# Side-chain substitutions in a minibinder against CheY

The starting design was a helical minibinder of 63 residues that laid its first and third helices against CheY, the response regulator of bacterial chemotaxis. All structures and outcomes described here were predicted by computation, and none was checked by experiment.

Target sequence: MRVLLVDDNEELREFLALCLSEASIEVVESADAVGALQRAEGEKFDAYVIDSVLENGDGLSLVSELRNLKNGRAVPILLMSSISTSLARRMAQTAGCTEFLVKPFGQMQFLEQVKALEKRR

Starting binder sequence: MKRPTLKDLFLEVQANPSLTKEDVKKAFEEFAKKHMALTAKNQEALSVVLGWALSLAEEFRAQ

In silico complex, binder last:
Amino acid sequence: MRVLLVDDNEELREFLALCLSEASIEVVESADAVGALQRAEGEKFDAYVIDSVLENGDGLSLVSELRNLKNGRAVPILLMSSISTSLARRMAQTAGCTEFLVKPFGQMQFLEQVKALEKRR
Amino acid sequence: MKRPTLKDLFLEVQANPSLTKEDVKKAFEEFAKKHMALTAKNQEALSVVLGWALSLAEEFRAQ
């Protein structure tokens, strides 16, 4: 399983990448939307894991752009957010997110949701 | 010199199964006080990593 992890929070991104790697999940990290789009255009991923807040924009804008890529149209997307209102969840669904994960989250919750993305194809 | 990170502290907890939840809580509180600016991003990272470390310490006692 190969995952693109997008989060501008270096402390958290490095930690989550360690967790994925220890679970035998190949991870490619990106700190911003531009880098994420470049990687997604040039490579095939089994899932995208995206933070809802990015330095140069919001994560939902990135999700929408990924859905416009031929390679990204069907790739499952897990959105990480500190906001869990019904409006936030509906906006995520509309943008094309597959799953929604509320911060803070546990290790088993994170790994189970990421692994479940592979079953979504 | 390299600045210690939350990842480094978590790895220390993982390598030391004798630590209690109280030990872990204190270590993360002191780390945050000494090394982390009070920002929303740092608070998010701390909340997640501390929670995982506390769960790991709880699992040590269950075994």

On the binder's first helix, L6 met target E11, F10 rested against target F15, and K7 and L11 lay against target L18. On the third helix, K41 formed salt bridges with target D8 and D51, while E44 paired with target K103 and hydrogen-bonded to S82. Binder A45, V48 and V49 covered a nonpolar patch formed by target L12, F15 and P104. Farther along, W52 sat among target F15, L16, C19, F105, G106, Q107 and F110, with a hydrogen bond to the F105 backbone.

## F to Y at position 10 and M to L at position 36

This variant ranked better than the starting design and became the current lead. Tyrosine kept the aromatic contact that phenylalanine had made with target F15. In a binder loop, L36 settled against target E11, where the more flexible methionine had found no lasting partner. That added contact may have helped, although the two substitutions were not tried separately.

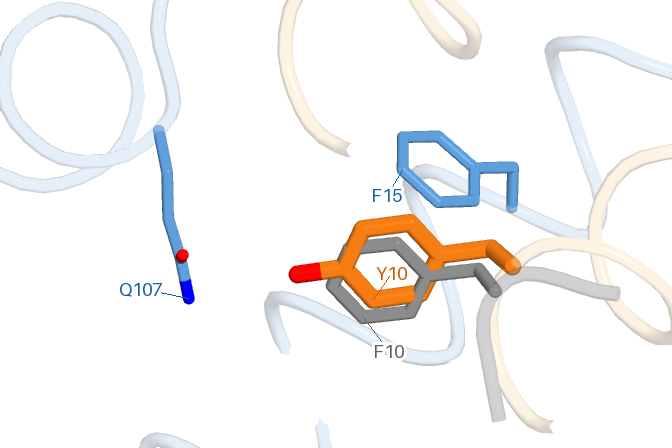
F to Y at position 10, with the old side chain in gray, the new one in orange, and target F15 and Q107 in blue. In every panel, a dashed line is a polar contact in that particular model; the text goes by what most predictions agree on, which may be fewer bonds.

## K to W at position 7 and W to S at position 52

The pair made a far poorer predicted binder, which could not be placed reliably on the target. Binder K7 had lain along target E14, F15 and L18, and W52 had filled the pocket between F15 and the F105 loop. Serine is much too small to replace an indole ring, a likely cause of the loss, though the added bulk at position 7 may have contributed.

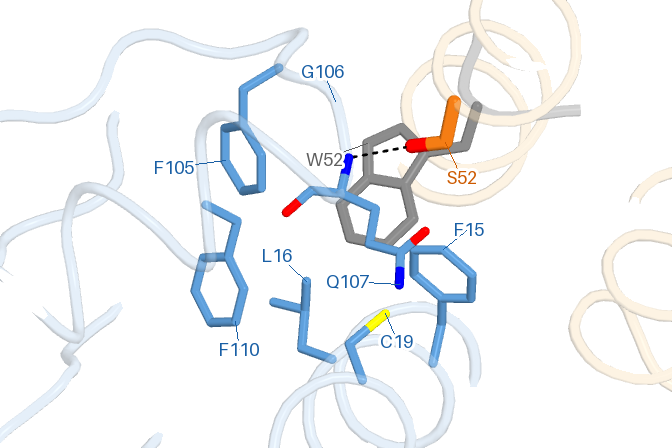
W to S at position 52, with target F15, L16, C19, F105, G106, Q107 and F110.

## S to E at position 47

Glutamate at this third-helix position ranked better and was carried forward. Both side chains only grazed target P104, so the contacts did not explain the gain. Glutamate favors helices more than serine does and may have steadied the binder itself.

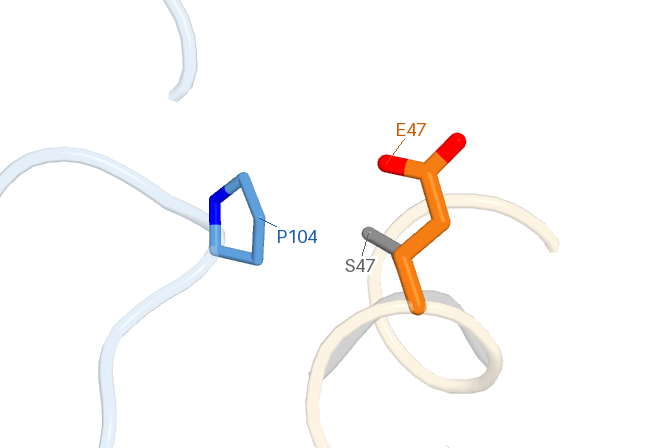
S to E at position 47, beside target P104.

## W to Y at position 52

With this substitution alone, the design ranked far worse. Tyrosine still reached target F15, C19, G106 and Q107 but lost L16, F105 and F110, and its hydrogen bonding shifted to the backbone of G106 and Q107. Farther away, binder K41 lost a salt bridge to target D7. The smaller ring apparently could not reproduce the fit of tryptophan, even though it was also aromatic and able to donate a hydrogen bond.

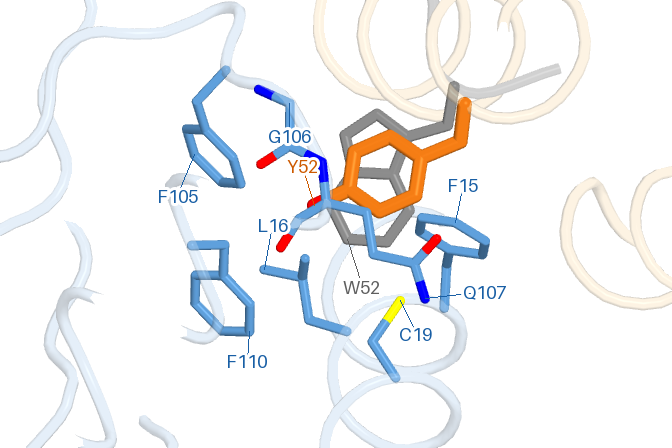
W to Y at position 52, among target F15, L16, C19, F105, G106, Q107 and F110.

## K to R at position 41

Arginine gave a poorer predicted binder than the current lead. It kept the salt bridges to target D7, D8 and D51, but lost lysine's hydrogen bond to the V53 backbone and brought its charge close to target K103. Neighboring binder N42 also lost its hydrogen bond to target N9. This acidic site seemed to suit a compact ammonium group better than a broad guanidinium.

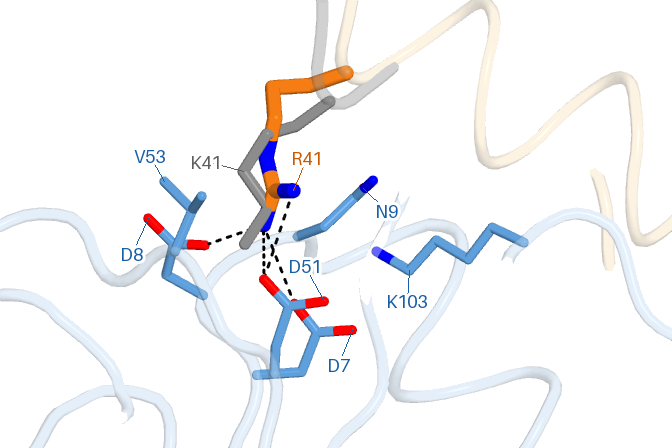
K to R at position 41, with target D7, D8, N9, D51, V53 and K103.

## R to I at position 3 and L to H at position 11

This variant ranked far worse, and its position on CheY was uncertain. In the current lead, loop residue R3 formed a salt bridge with target E11, and binder L11 made a nonpolar contact with target L18. Isoleucine removed the charge and histidine added polarity, and either could have been responsible.

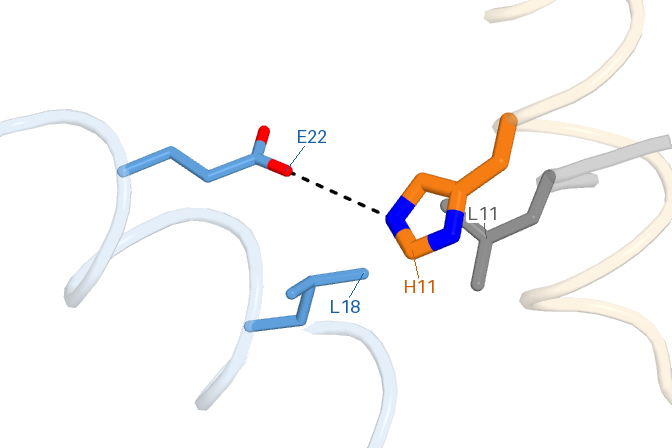
L to H at position 11, near target L18 and E22.

## A to P at position 37

The ranking was essentially unchanged, and proline was not adopted. Neither residue made a persistent contact with the target, and the binder loop appeared to tolerate the more restricted backbone.

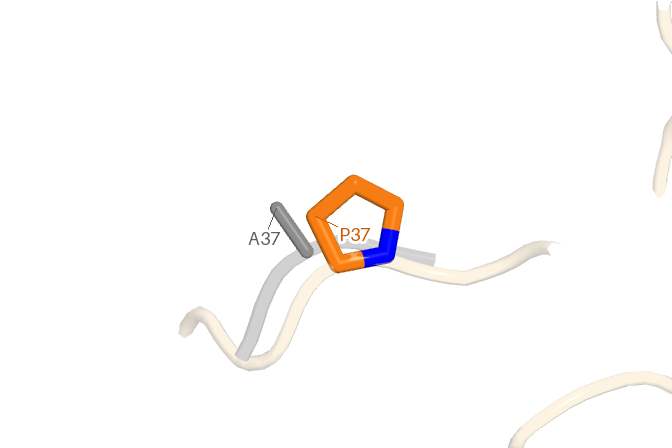
A to P at position 37, with no target residue near enough to be drawn.

## V to Y at position 49 and W to Q at position 52

A far poorer predicted binder resulted, with no dependable arrangement of the complex. Binder V49 and W52 had both leaned on target F15 from the third helix. Glutamine lacked the broad nonpolar face of tryptophan, while tyrosine may have crowded the space that valine had occupied. Their effects could not be separated.

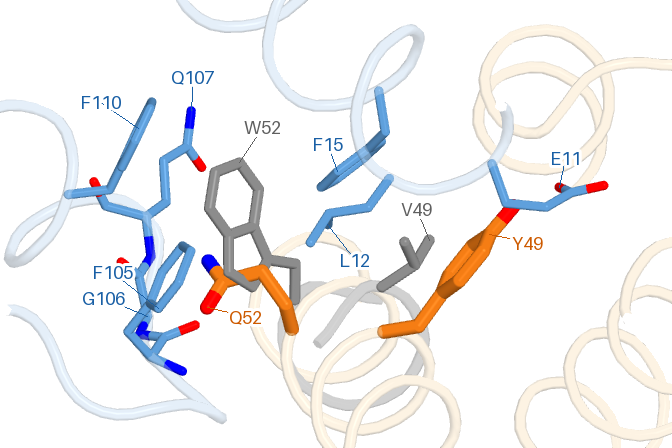
W to Q at position 52 and V to Y at position 49, laid onto the earlier design's pose, with target E11, L12, F15, F105, G106, Q107 and F110.

## L to Y at position 11 and W to Y at position 52

The double-tyrosine variant ranked far worse. Binder Y11 gained a hydrogen bond to target E22 in place of leucine's contact with L18. Y52 again fell short of target L16 and F110 and made no hydrogen bond to the F105 backbone. Binder R3 and K7 lost contacts as well. The new polar bond evidently did not offset a change at position 52 that had been costly on its own.

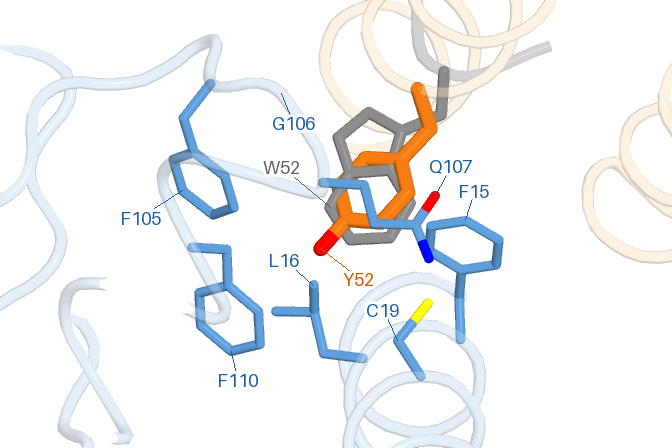
W to Y at position 52, shown with target F15, L16, C19, F105, G106, Q107 and F110.

## W to Y at position 52 and F to R at position 60

Together these substitutions ranked worse than the current lead. Y52 bonded to the backbone of target G106 and Q107 and gave up L16, F105 and F110. Position 60, late in the third helix, engaged the target with neither side chain. Binder Q14 gained a hydrogen bond to target E22, but it was unclear why the penalty was milder than with Y52 alone.

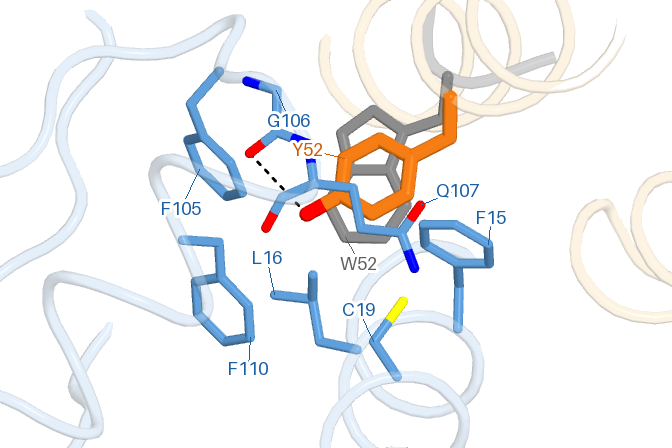
W to Y at position 52, surrounded by target F15, L16, C19, F105, G106, Q107 and F110.

## Y to F at position 10 and F to R at position 60

This variant ranked about level with the current lead, which was retained. Either ring at position 10 lay against target F15, and R60 stayed out of the interface. The tyrosine hydroxyl therefore seemed to matter little, unless the two substitutions offset each other.

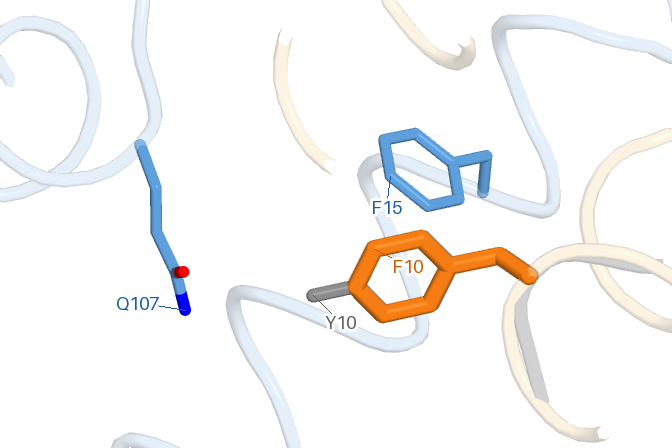
Y to F at position 10, with target F15 and Q107.

## L to P at position 38 and V to I at position 48

The result was neither a better nor a poorer predicted binder, and both substitutions were left behind. Loop position 38 had no regular partner on the target before or after. Isoleucine preserved valine's contacts with target L12, P104 and F105 and also reached K103, without apparent benefit.

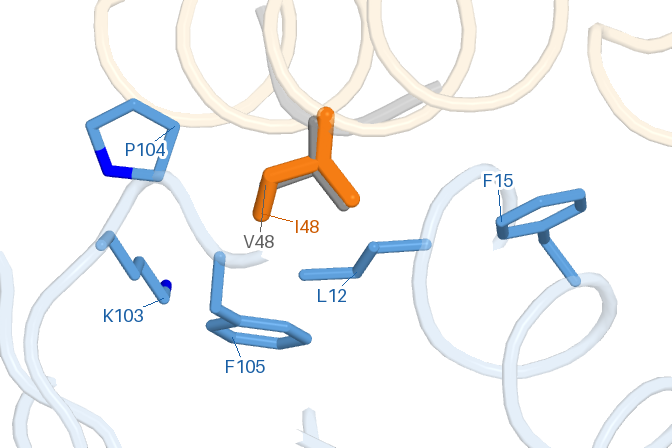
V to I at position 48, with target L12, F15, K103, P104 and F105.

## Q to I at position 14 and K to Y at position 41

This combination ranked far worse and yielded no trustworthy binding geometry. Binder Q14 had only brushed target E22, whereas K41 had paired with the clustered aspartates D7, D8 and D51. Placing a bulky, neutral ring at that acidic site was the likelier cause, although it was not tested alone.

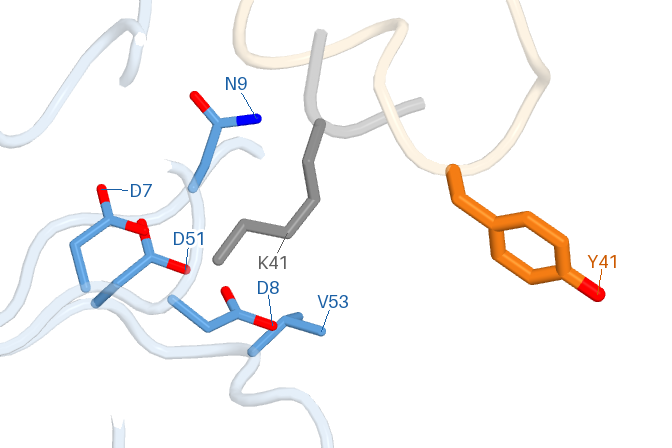
K to Y at position 41, laid onto the earlier design's pose, with target D7, D8, N9, D51 and V53.

## L to K at position 6

Lysine here made the design a far poorer predicted binder, one that could not be docked with any certainty. Leucine, near the start of the first helix, had rested against target E11 and also bonded to it through the backbone. A positive charge might seem a good match for that glutamate, but the result suggested that leucine's nonpolar bulk was needed to seat the helix or support the binder's fold.

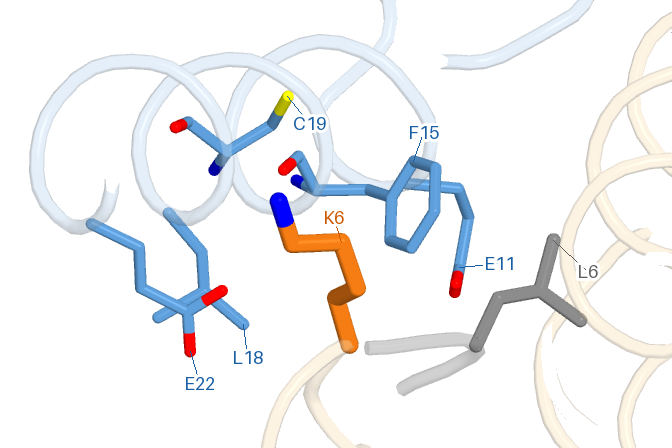
L to K at position 6, laid onto the earlier design's pose, with target E11, F15, L18, C19 and E22.

## V to I at position 48

On its own, isoleucine ranked about the same as valine, which stayed in the current lead. It again added target K103 to the contacts with L12, P104 and F105. The patch seemed to have room for an extra carbon without rewarding it.

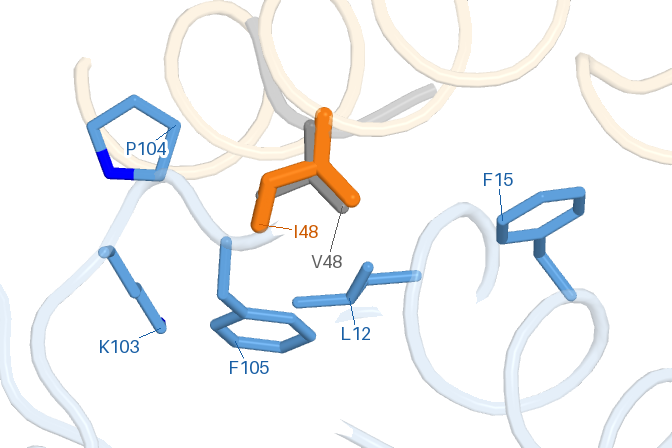
V to I at position 48, beside target L12, F15, K103, P104 and F105.

## L to K at position 11 and N to L at position 42

The variant ranked far worse than the current lead. Binder K11 still reached target L18, but carried a charge toward that nonpolar residue. On the third helix, L42 leaned against target E11 and could not make asparagine's hydrogen bond to N9. Binder R3 and L36 lost their hold on E11, and K41 lost its salt bridge to target D7. Contacts gained elsewhere apparently did not compensate, and either substitution may have driven the loss.

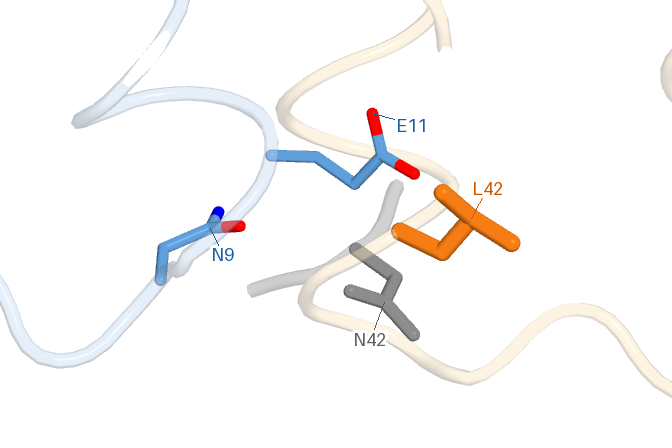
N to L at position 42, with target N9 and E11.

## A to L at position 45 and E to D at position 47

These third-helix substitutions produced a far poorer predicted binder. L45 touched target E11 as well as L12, and D47 lay more closely against target P104. Meanwhile, binder R3 lost its salt bridge to E11, L6 lost its packing there, and K7 parted from target E14. The larger residue at position 45 may have displaced the first helix, and aspartate, a weak helix former, may have added to the cost.

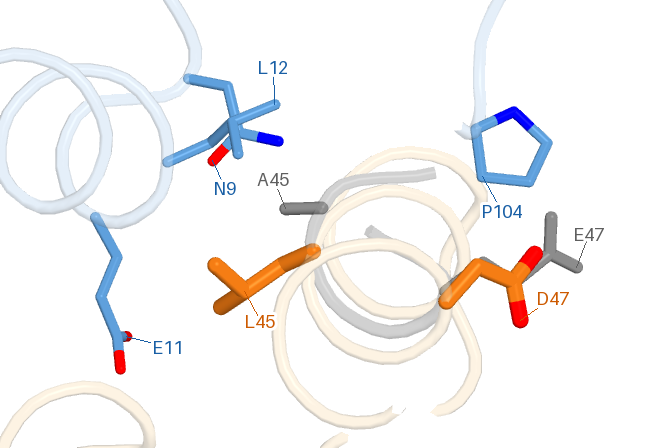
A to L at position 45 and E to D at position 47, with target N9, E11, L12 and P104.

## Q to R at position 14 and S to Q at position 55

This variant ranked better and became the current lead. Where glutamine had only skimmed target E22, the longer, positively charged arginine formed a salt bridge from the first helix. Position 55, on the third helix, made no sustained target contact in either form. The new charge pair was the most plausible source of the gain, though a contribution from Q55 could not be excluded.

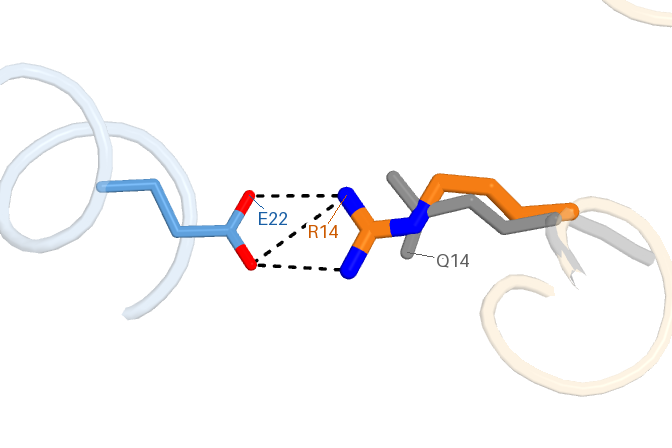
Q to R at position 14, with target E22.

## The final design

The best design overall ranked far better than the start, and its interface was predicted with confidence. It carried F to Y at position 10, Q to R at position 14, M to L at position 36, S to E at position 47 and S to Q at position 55.

Final binder sequence: MKRPTLKDLYLEVRANPSLTKEDVKKAFEEFAKKHLALTAKNQEALEVVLGWALQLAEEFRAQ

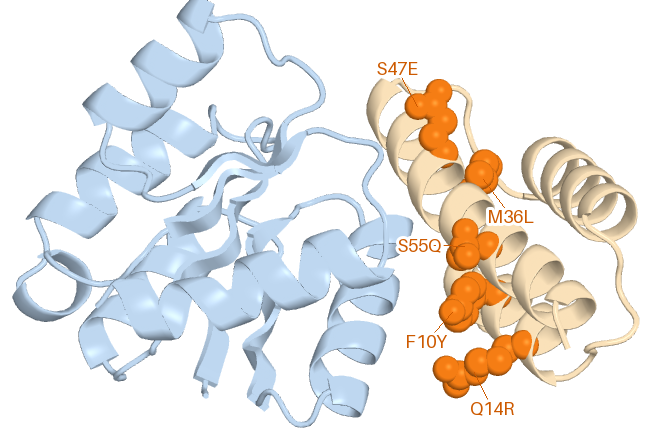
The whole final complex, with the target in pale blue, the binder in pale orange and the side chains that differ from the start as orange spheres.

## What CheY asked of a binder

The predictions favored two anchors on the binder's third helix: tryptophan at position 52, filling the pocket beside target F15 and bonding to the F105 backbone, and lysine at position 41, facing target D7, D8 and D51. Even the conservative replacements, tyrosine and arginine respectively, lowered the ranking. Between the anchors, the best designs kept polar N42 and E44, a small A45 and a compact V49, while valine and isoleucine served about equally at position 48.

Along the first helix, the predictions favored leucine at position 6 and accepted either phenylalanine or tyrosine at position 10. Support for leucine at position 11, arginine at position 14 opposite target E22, and loop residues R3 and L36 beside target E11 came only from paired substitutions. Glutamate at position 47 helped on its own, despite scant contact.

The changes to avoid were shrinking the tryptophan, replacing the anchoring lysine and putting a lysine at position 6. With less certainty, the predictions also disfavored added bulk at positions 45 and 49 and a nonpolar side chain at position 42.